Editing an antibody Fv against the Corynebacterium protein Csp1_11480

A surface that places acidic, basic and oily side chains close together is awkward to bind: a charge that suits one residue may repel its neighbour, and a ring that covers one patch may crowd the next. The site considered here, on the UPF0102 protein Csp1_11480 from Corynebacterium, spreads such a mixture across helices, strands and loops. Nothing here comes from a binding measurement; all structures and outcomes are computed.

Target sequence: MDHHTATHSRNLRKVGASGEDTAAAWFTGRGYELLCRNYFTLRGEIDIILRTPESDPDHPALVFVEVKWRLDDRYGRGAEAVTPVKLAAMRHAAVRWLAENPRERTETLRFDVLDITEKEITHYEGVGEW

Starting Fv: VH: EVQLVQSGAEVKKPGASVKVSCKASGYTFTDHGIYWVRQAPGQGLEWIGEINPKSGFKNFNEKFKSRATLTVDTSTSTAYLELSSLRSEDTAVYYCARRDSLGYWGQGTLVTVSS VL: DIQMTQSPSSLSASVGDRVTITCKASQNIYEFLAWFQQKPGKAPKGLIYSASSLVSGVPSRFSGSGSGTDFTLTISSLQPEDFATYYCQQKFNIPRTFGQGTKVEIK

This is the structural model for those sequences.
Amino acid sequence: MDHHTATHSRNLRKVGASGEDTAAAWFTGRGYELLCRNYFTLRGEIDIILRTPESDPDHPALVFVEVKWRLDDRYGRGAEAVTPVKLAAMRHAAVRWLAENPRERTETLRFDVLDITEKEITHYEGVGEW
Amino acid sequence: EVQLVQSGAEVKKPGASVKVSCKASGYTFTDHGIYWVRQAPGQGLEWIGEINPKSGFKNFNEKFKSRATLTVDTSTSTAYLELSSLRSEDTAVYYCARRDSLGYWGQGTLVTVSS
Amino acid sequence: DIQMTQSPSSLSASVGDRVTITCKASQNIYEFLAWFQQKPGKAPKGLIYSASSLVSGVPSRFSGSGSGTDFTLTISSLQPEDFATYYCQQKFNIPRTFGQGTKVEIK
């Protein structure tokens, strides 16, 4: 039982018991199918892995999500965007996950960011190319 | 100190386009997102969309997505809303506001669409 | 889209009255709710964020409460400058959506 994202939940008291749970519920409430949380490798991690709903123009797609939990209301460089280094690490983790889950593979793969502050949640679709 | 100053009122015919500007001062422009909100006369508030001036990412209310264009010019610290294919129901006051900061709104721009 | 429904649509009150306005969301928005005040001809002004946190510079007679789907704005002792229209807004989903507004008028 691995709860590596427990640190995220401690930083967002106003989002209830866990900001991670809020992020997962945000996606599933919009029709996404939750496939995995907190996927870790030695070289990268992915906070949430989902399949798109039919309403998503990219459907059917797998979506690899970085959840950003911020108390600061300013955009920092890369705070809501994935840096090239981070994206490379996420791609490494995604490749490993796909190798472990070949039946889930879709033709379209997408990287998204869910940016959570104490005031609002913002979804950034397609922050990096596969 | 922090100010968002919008362009002046516009009168347009149906089918035309309008471009509203929102010039920011008193802060680092690329540090904060810009919301666009409108209010038809005697009506409530309607969120149009937002833009992240650092990354260029945008989110839209689907109602406006086919007709609205959000842009920024970081060299002049100015955000723009362009709304095309105007209809009479687009008559409204259009506001820019800083995202995640509830106290910084532009003064509003009245756009009147009439034949 | 998440529908936000305010009650009442309008009310009349006297200076000194305690005023309570409610806002209901069509789905769980946790605490991602803001309250705004708007006077005629002016831009909205933020009062409350995150359901209960007071915006800097807003008088302490304003308070917010609630989570999930049911939210309340309270003005503990209404002042002459508080006669305005009040809006709630959810910031949980795109698009951001507002309640229809509650007009607070002098009795």

Numbering runs sequentially along each chain and follows no antibody scheme. Each round edits the incumbent, the best design so far, and is judged against it.

Round 1 pairs heavy-chain G33R with N59F. Once they are in the sequence, predicted affinity is far lower. In the incumbent, G33 in CDR-H1 only grazes target Y75, while N59 in CDR-H2 hydrogen-bonds to the backbone of target H123. The variant cannot be placed reliably. Arginine may overfill the glycine's space, and phenylalanine cannot make the side-chain hydrogen bond, but the two effects are not separated.

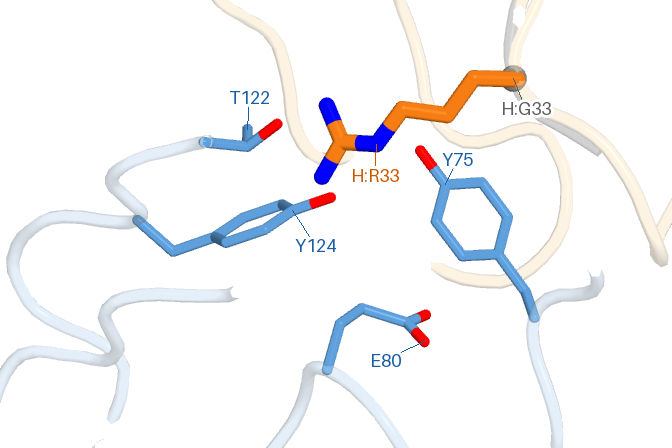
Heavy-chain G33R, overlaid on the earlier pose near target Y75, E80, T122 and Y124, with the old residue gray, the new one orange and the target's residues blue. The close-ups each come from a single predicted structure, whose polar contacts are dashed; the text counts only contacts that most of the models share.

Round 2 tries heavy-chain D100Y in CDR-H3. Its predicted effect on binding is detrimental. The aspartate lies against target D73 and K119 and hydrogen-bonds to K119 through its own backbone. Removing an acid beside D73 might relieve repulsion, yet the tyrosine variant has no trustworthy pose. Perhaps the ring is too bulky, or the charge near K119 is missed.

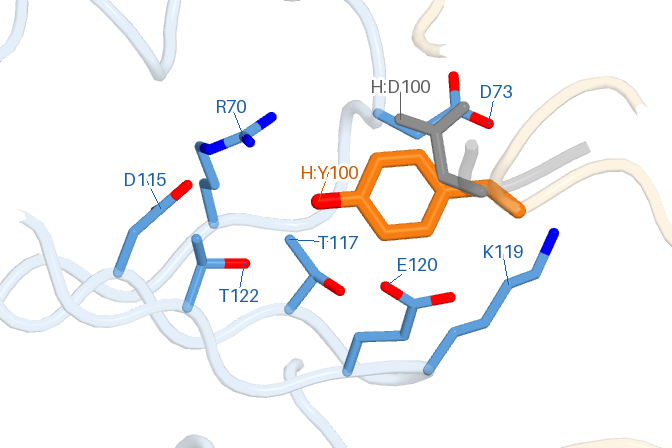
Heavy-chain D100Y with target residues including D73, K119 and E120.

Round 3 makes the light-chain framework edit Y49E. The modelled consequence for complex formation is a gain. Tyrosine rests against target E118 and K119; glutamate gives up the E118 contact and forms a salt bridge with K119, a plausible source of the benefit. Elsewhere, heavy-chain R99 is no longer close to the like charge of target R70. This variant becomes the incumbent.

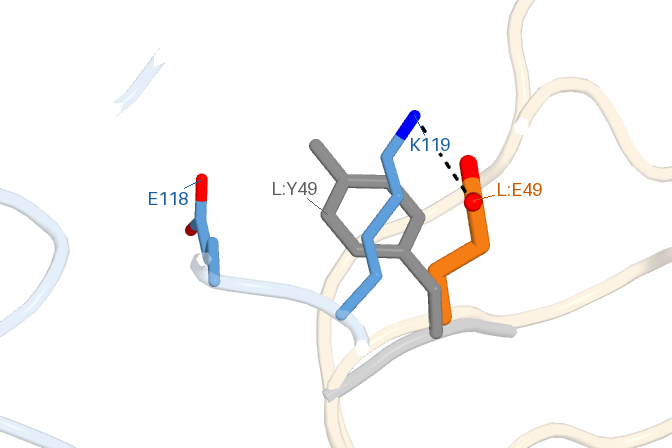
Light-chain Y49E beside target E118 and K119.

Round 4 combines heavy-chain R99K with light-chain N93D. Carrying both, the Fv is predicted to bind better than the incumbent. In CDR-L3, aspartate turns a hydrogen bond with target R30 into a salt bridge, though it leaves target W26. In CDR-H3, lysine keeps the packing on target E120 and the hydrogen bond to T122, but loses arginine's E120 salt bridge and Y75 contacts. The pose shifts: light-chain R96 now pairs with E120, while heavy-chain D31 and N52 release Y75. Neither edit can be credited alone, and both are kept.

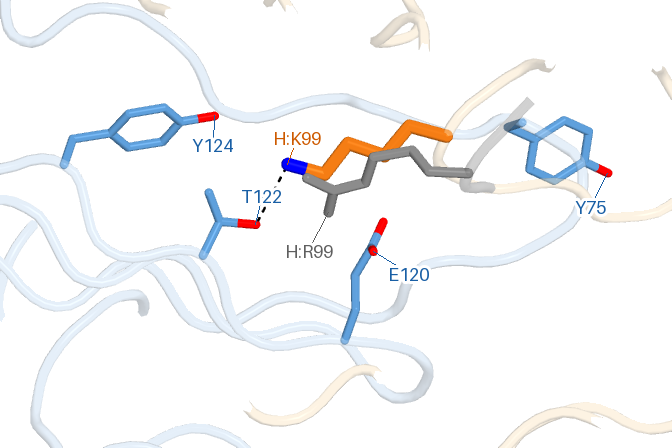
Heavy-chain R99K among target Y75, E120, T122 and Y124.

Round 5 brings heavy-chain Y35W and light-chain F32Y. With these in place, expected affinity is about unchanged. Tryptophan loses the hydrogen bond from Y35 to target E120 and finds no lasting contact. The new CDR-L1 tyrosine keeps phenylalanine's packing on target K119, E120 and I121, reaches N11, and hydrogen-bonds to the T117 backbone. A loss and a gain may cancel, or both may be small. The incumbent stays.

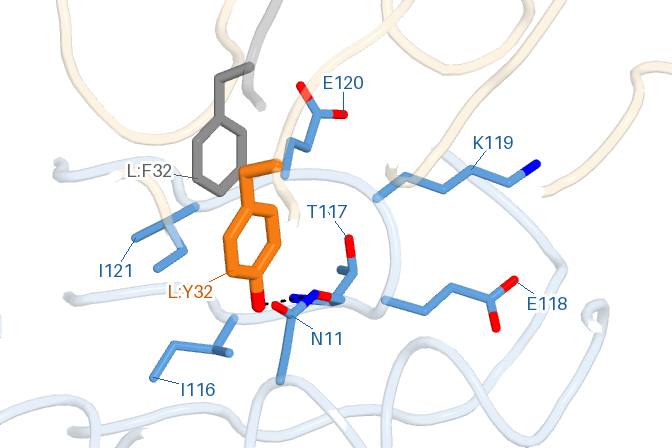
Light-chain F32Y with target N11 and the stretch from I116 to I121.

Round 6 joins heavy-chain N52S and F57L to light-chain F32Y. Their computed effect on binding is favorable. Light-chain Y32 makes the same added contacts as before. In CDR-H2, serine drops asparagine's hydrogen bond to the backbone of target A79, and leucine covers target Y124 and V127 as phenylalanine did, so this patch seems not to need a ring. Heavy-chain K99 also gains a hydrogen bond to Y124. The improvement belongs to the combination, and all three edits are carried forward.

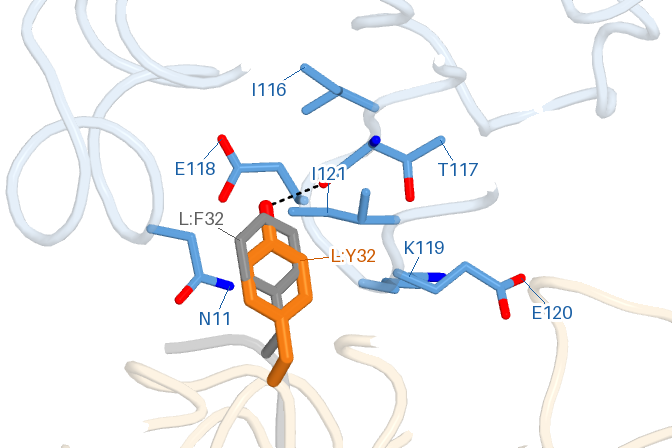
Light-chain F32Y near target N11, T117, K119, E120 and I121.

Round 7 tests heavy-chain H32Y with light-chain Y30D and E49Y. For complex formation, the prediction is a large loss. In the incumbent, heavy-chain H32 sits against target G76, light-chain Y30 covers target V15, and light-chain E49 pairs with target K119. No dependable pose emerges for the variant. A larger ring may crowd G76, and aspartate is a poor partner for valine, but the cause is unresolved.

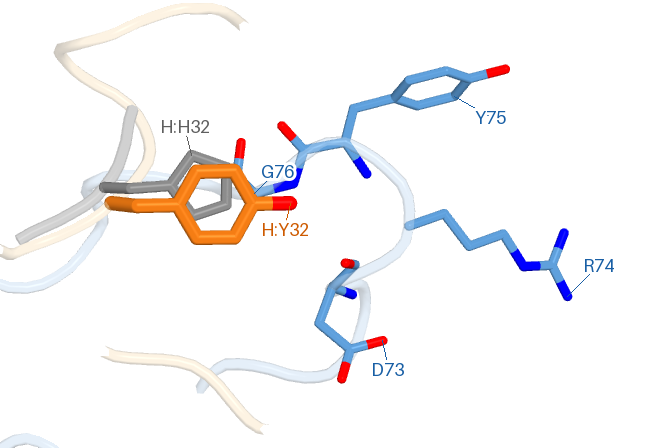
Heavy-chain H32Y, overlaid on the earlier pose beside target D73, R74, Y75 and G76.

Round 8 applies the light-chain reversions Y32F and E49Y. Carrying them, the Fv is expected to bind much like the incumbent, which is retained. The contacts with target N11 and T117 disappear, as does the K119 salt bridge, although both rings still touch K119. Light-chain K91 gains a salt bridge with target E120, which may compensate. Light-chain Y32 and E49 therefore look dispensable in this setting, and E49Y alone is unlikely to explain round 7.

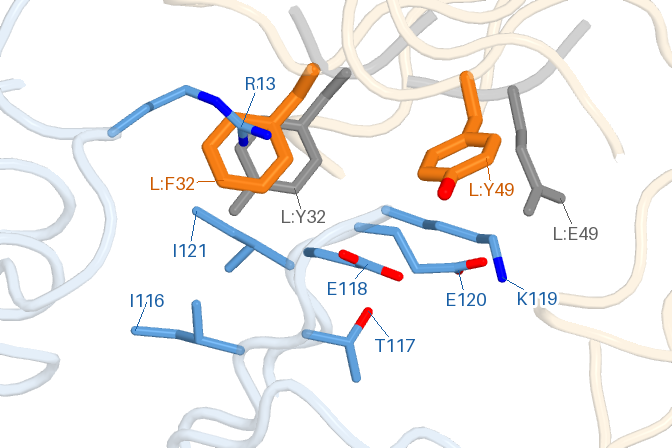
Light-chain Y32F and E49Y with target R13 and the stretch from I116 to I121.

Round 9 changes CDR-L3 with light-chain F92V and D93W. Once both are present, predicted affinity is lower. Valine keeps the backbone hydrogen bond to target W26 and still touches I121, but loses phenylalanine's packing on W26 and R30. Tryptophan lies against those residues, at the price of the R30 salt bridge. Apparently a ring one position along does not replace the original pairing of ring and acid.

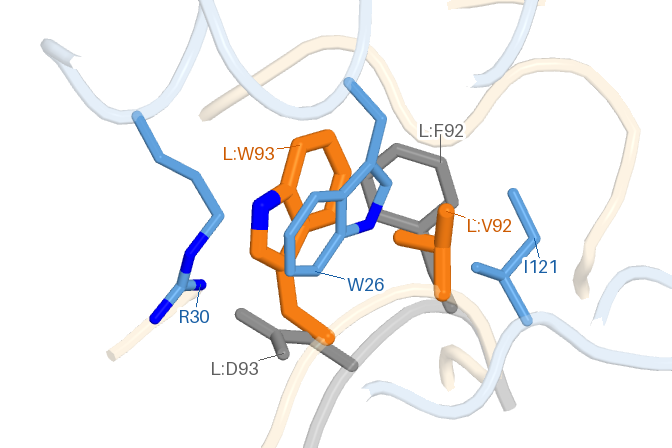
Light-chain F92V and D93W beside target W26, R30 and I121.

Round 10 introduces light-chain Y32E. The modelled effect on binding is strongly detrimental, and the variant's pose is uncertain. The tyrosine lies across target N11, K119, E120 and I121. Glutamate probably removes useful packing while bringing a negative charge close to E120. Since phenylalanine is tolerated here, the ring seems to matter more than the hydroxyl.

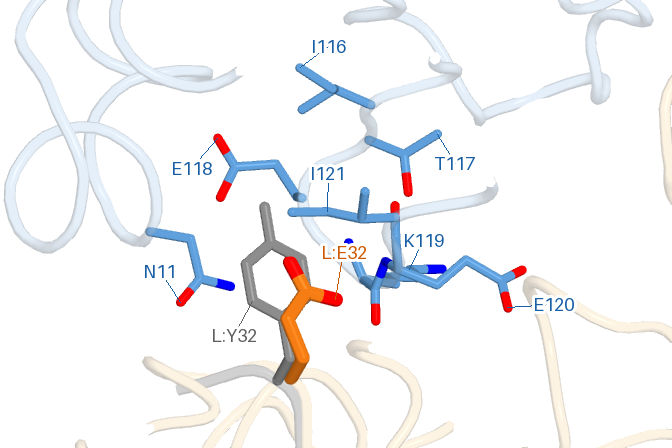
Light-chain Y32E, overlaid on the earlier pose near target N11, K119, E120 and I121.

Round 11 combines heavy-chain L57Y with light-chain E49Y and R96H. The computed result for complex formation is a loss. Heavy-chain Y57 extends its packing to target E80 and A81 and hydrogen-bonds to the V82 backbone, while light-chain Y49 trades the K119 salt bridge for contact with target E118. In CDR-L3, R96 had a salt bridge with target E120 and hydrogen bonds to T122 and the I121 backbone; histidine hardly reaches this strand. Heavy-chain K99 and light-chain K91 pick up E120 salt bridges, but heavy-chain D31 and D100 lose backbone hydrogen bonds. R96H is the likeliest cause, though it is not isolated.

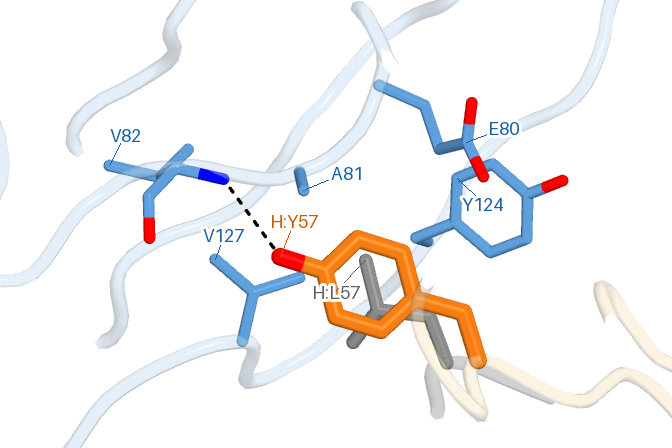
Heavy-chain L57Y among target E80, A81, V82, Y124 and V127.

Round 12 makes heavy-chain D31A and S52G with light-chain F92N. So edited, the Fv is predicted to bind about as well as the incumbent, and nothing is adopted. Alanine loses D31's packing on target G76 and its backbone hydrogen bonds with R77 and G78. Neither serine nor glycine at heavy-chain 52 holds a steady contact. Light-chain N92 gives up the ring's packing but keeps the backbone bond to target W26 and hydrogen-bonds to R30. That bond, and a new salt bridge from heavy-chain K99 to target E120, may offset the losses, so a ring at light-chain 92 appears optional.

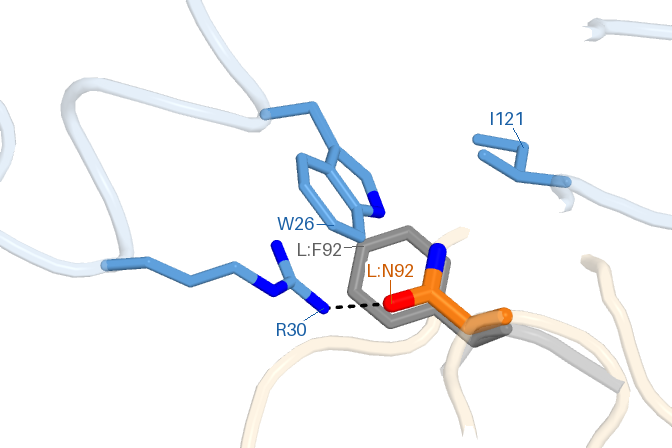
Light-chain F92N beside target W26, R30 and I121.

Round 13 tries light-chain R96D. With it in the sequence, expected affinity is far lower, and no reliable pose is found. Aspartate would face target E120 with a like charge and is probably too short to reproduce arginine's bonds to I121 and T122. As a lone edit, it supports the reading of round 11.

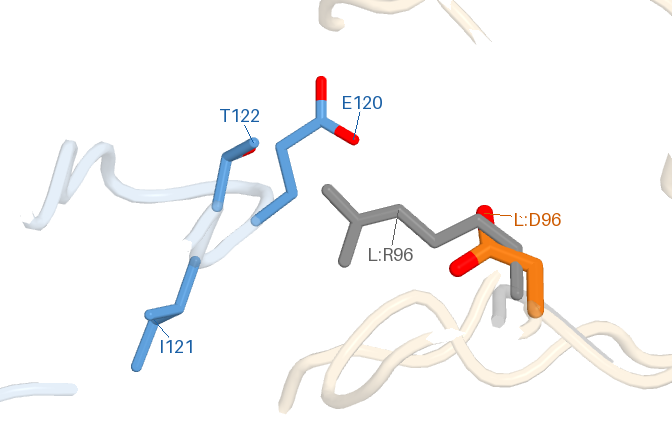
Light-chain R96D, overlaid on the earlier pose with target E120, I121 and T122.

Round 14 makes the heavy-chain reversion S52N. Its predicted effect on binding is neutral. Where serine has no steady partner, asparagine rests against target Y75, as does heavy-chain P53. Heavy-chain D31 exchanges its backbone bond with target G78 for one with Y75, and heavy-chain K99 loses its bond to target Y124. The contacts rearrange without a clear benefit, suggesting that N52S contributes little to round 6. The incumbent stays.

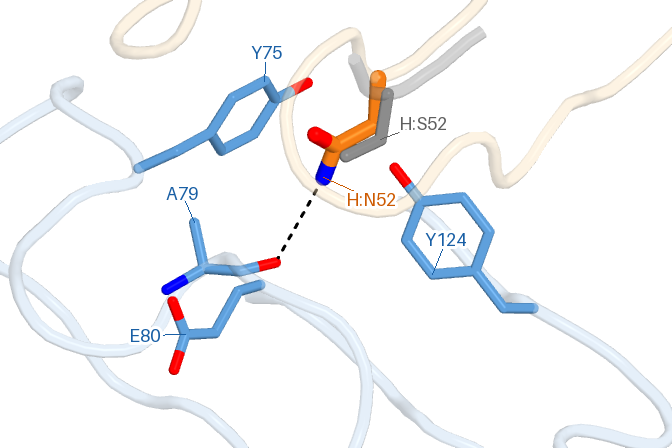
Heavy-chain S52N near target Y75, A79, E80 and Y124.

The best design overall is that of round 6, carrying heavy-chain N52S, F57L and R99K and light-chain F32Y, Y49E and N93D. It is predicted to bind far better than the starting Fv, with moderate confidence in the modelled interface.

Final Fv: VH: EVQLVQSGAEVKKPGASVKVSCKASGYTFTDHGIYWVRQAPGQGLEWIGEISPKSGLKNFNEKFKSRATLTVDTSTSTAYLELSSLRSEDTAVYYCARKDSLGYWGQGTLVTVSS VL: DIQMTQSPSSLSASVGDRVTITCKASQNIYEYLAWFQQKPGKAPKGLIESASSLVSGVPSRFSGSGSGTDFTLTISSLQPEDFATYYCQQKFDIPRTFGQGTKVEIK

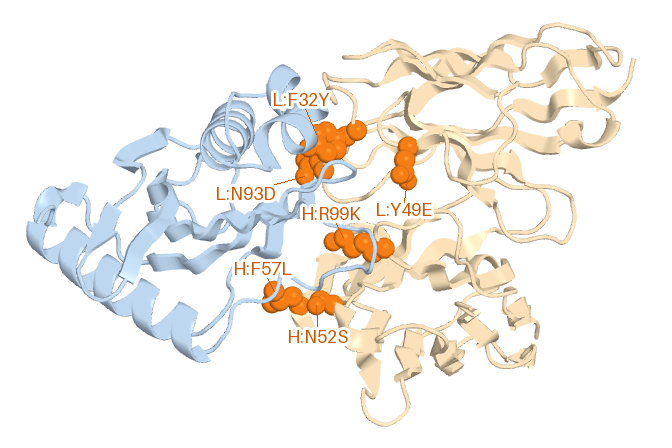
The whole final complex, with the target pale blue, the Fv pale orange and side chains that differ from the start as orange spheres.

The predictions favor a binder centred on target K119 to T122. Light-chain 96 wants arginine, which meets E120, I121 and T122 together, and light-chain 32 wants an aromatic ring, tyrosine or phenylalanine. Light-chain K91 and heavy-chain Y35, K99 and D100 surround E120 in the best model. At the edges, the models favor acids facing the target's bases: light-chain D93 at R30 and, less decisively, light-chain E49 at K119. Leucine at heavy-chain 57 suffices for target Y124 and V127, light-chain 92 accepts phenylalanine or, alongside other edits, asparagine, and heavy-chain 52 is permissive.

The predictions argue most clearly against acids at light-chain 32 and 96 and tyrosine at heavy-chain 100. Added bulk at heavy-chain 32, 33 and 59, an acid at light-chain 30, and valine and tryptophan at light-chain 92 and 93 are also suspect, though each is seen only in combination with other edits.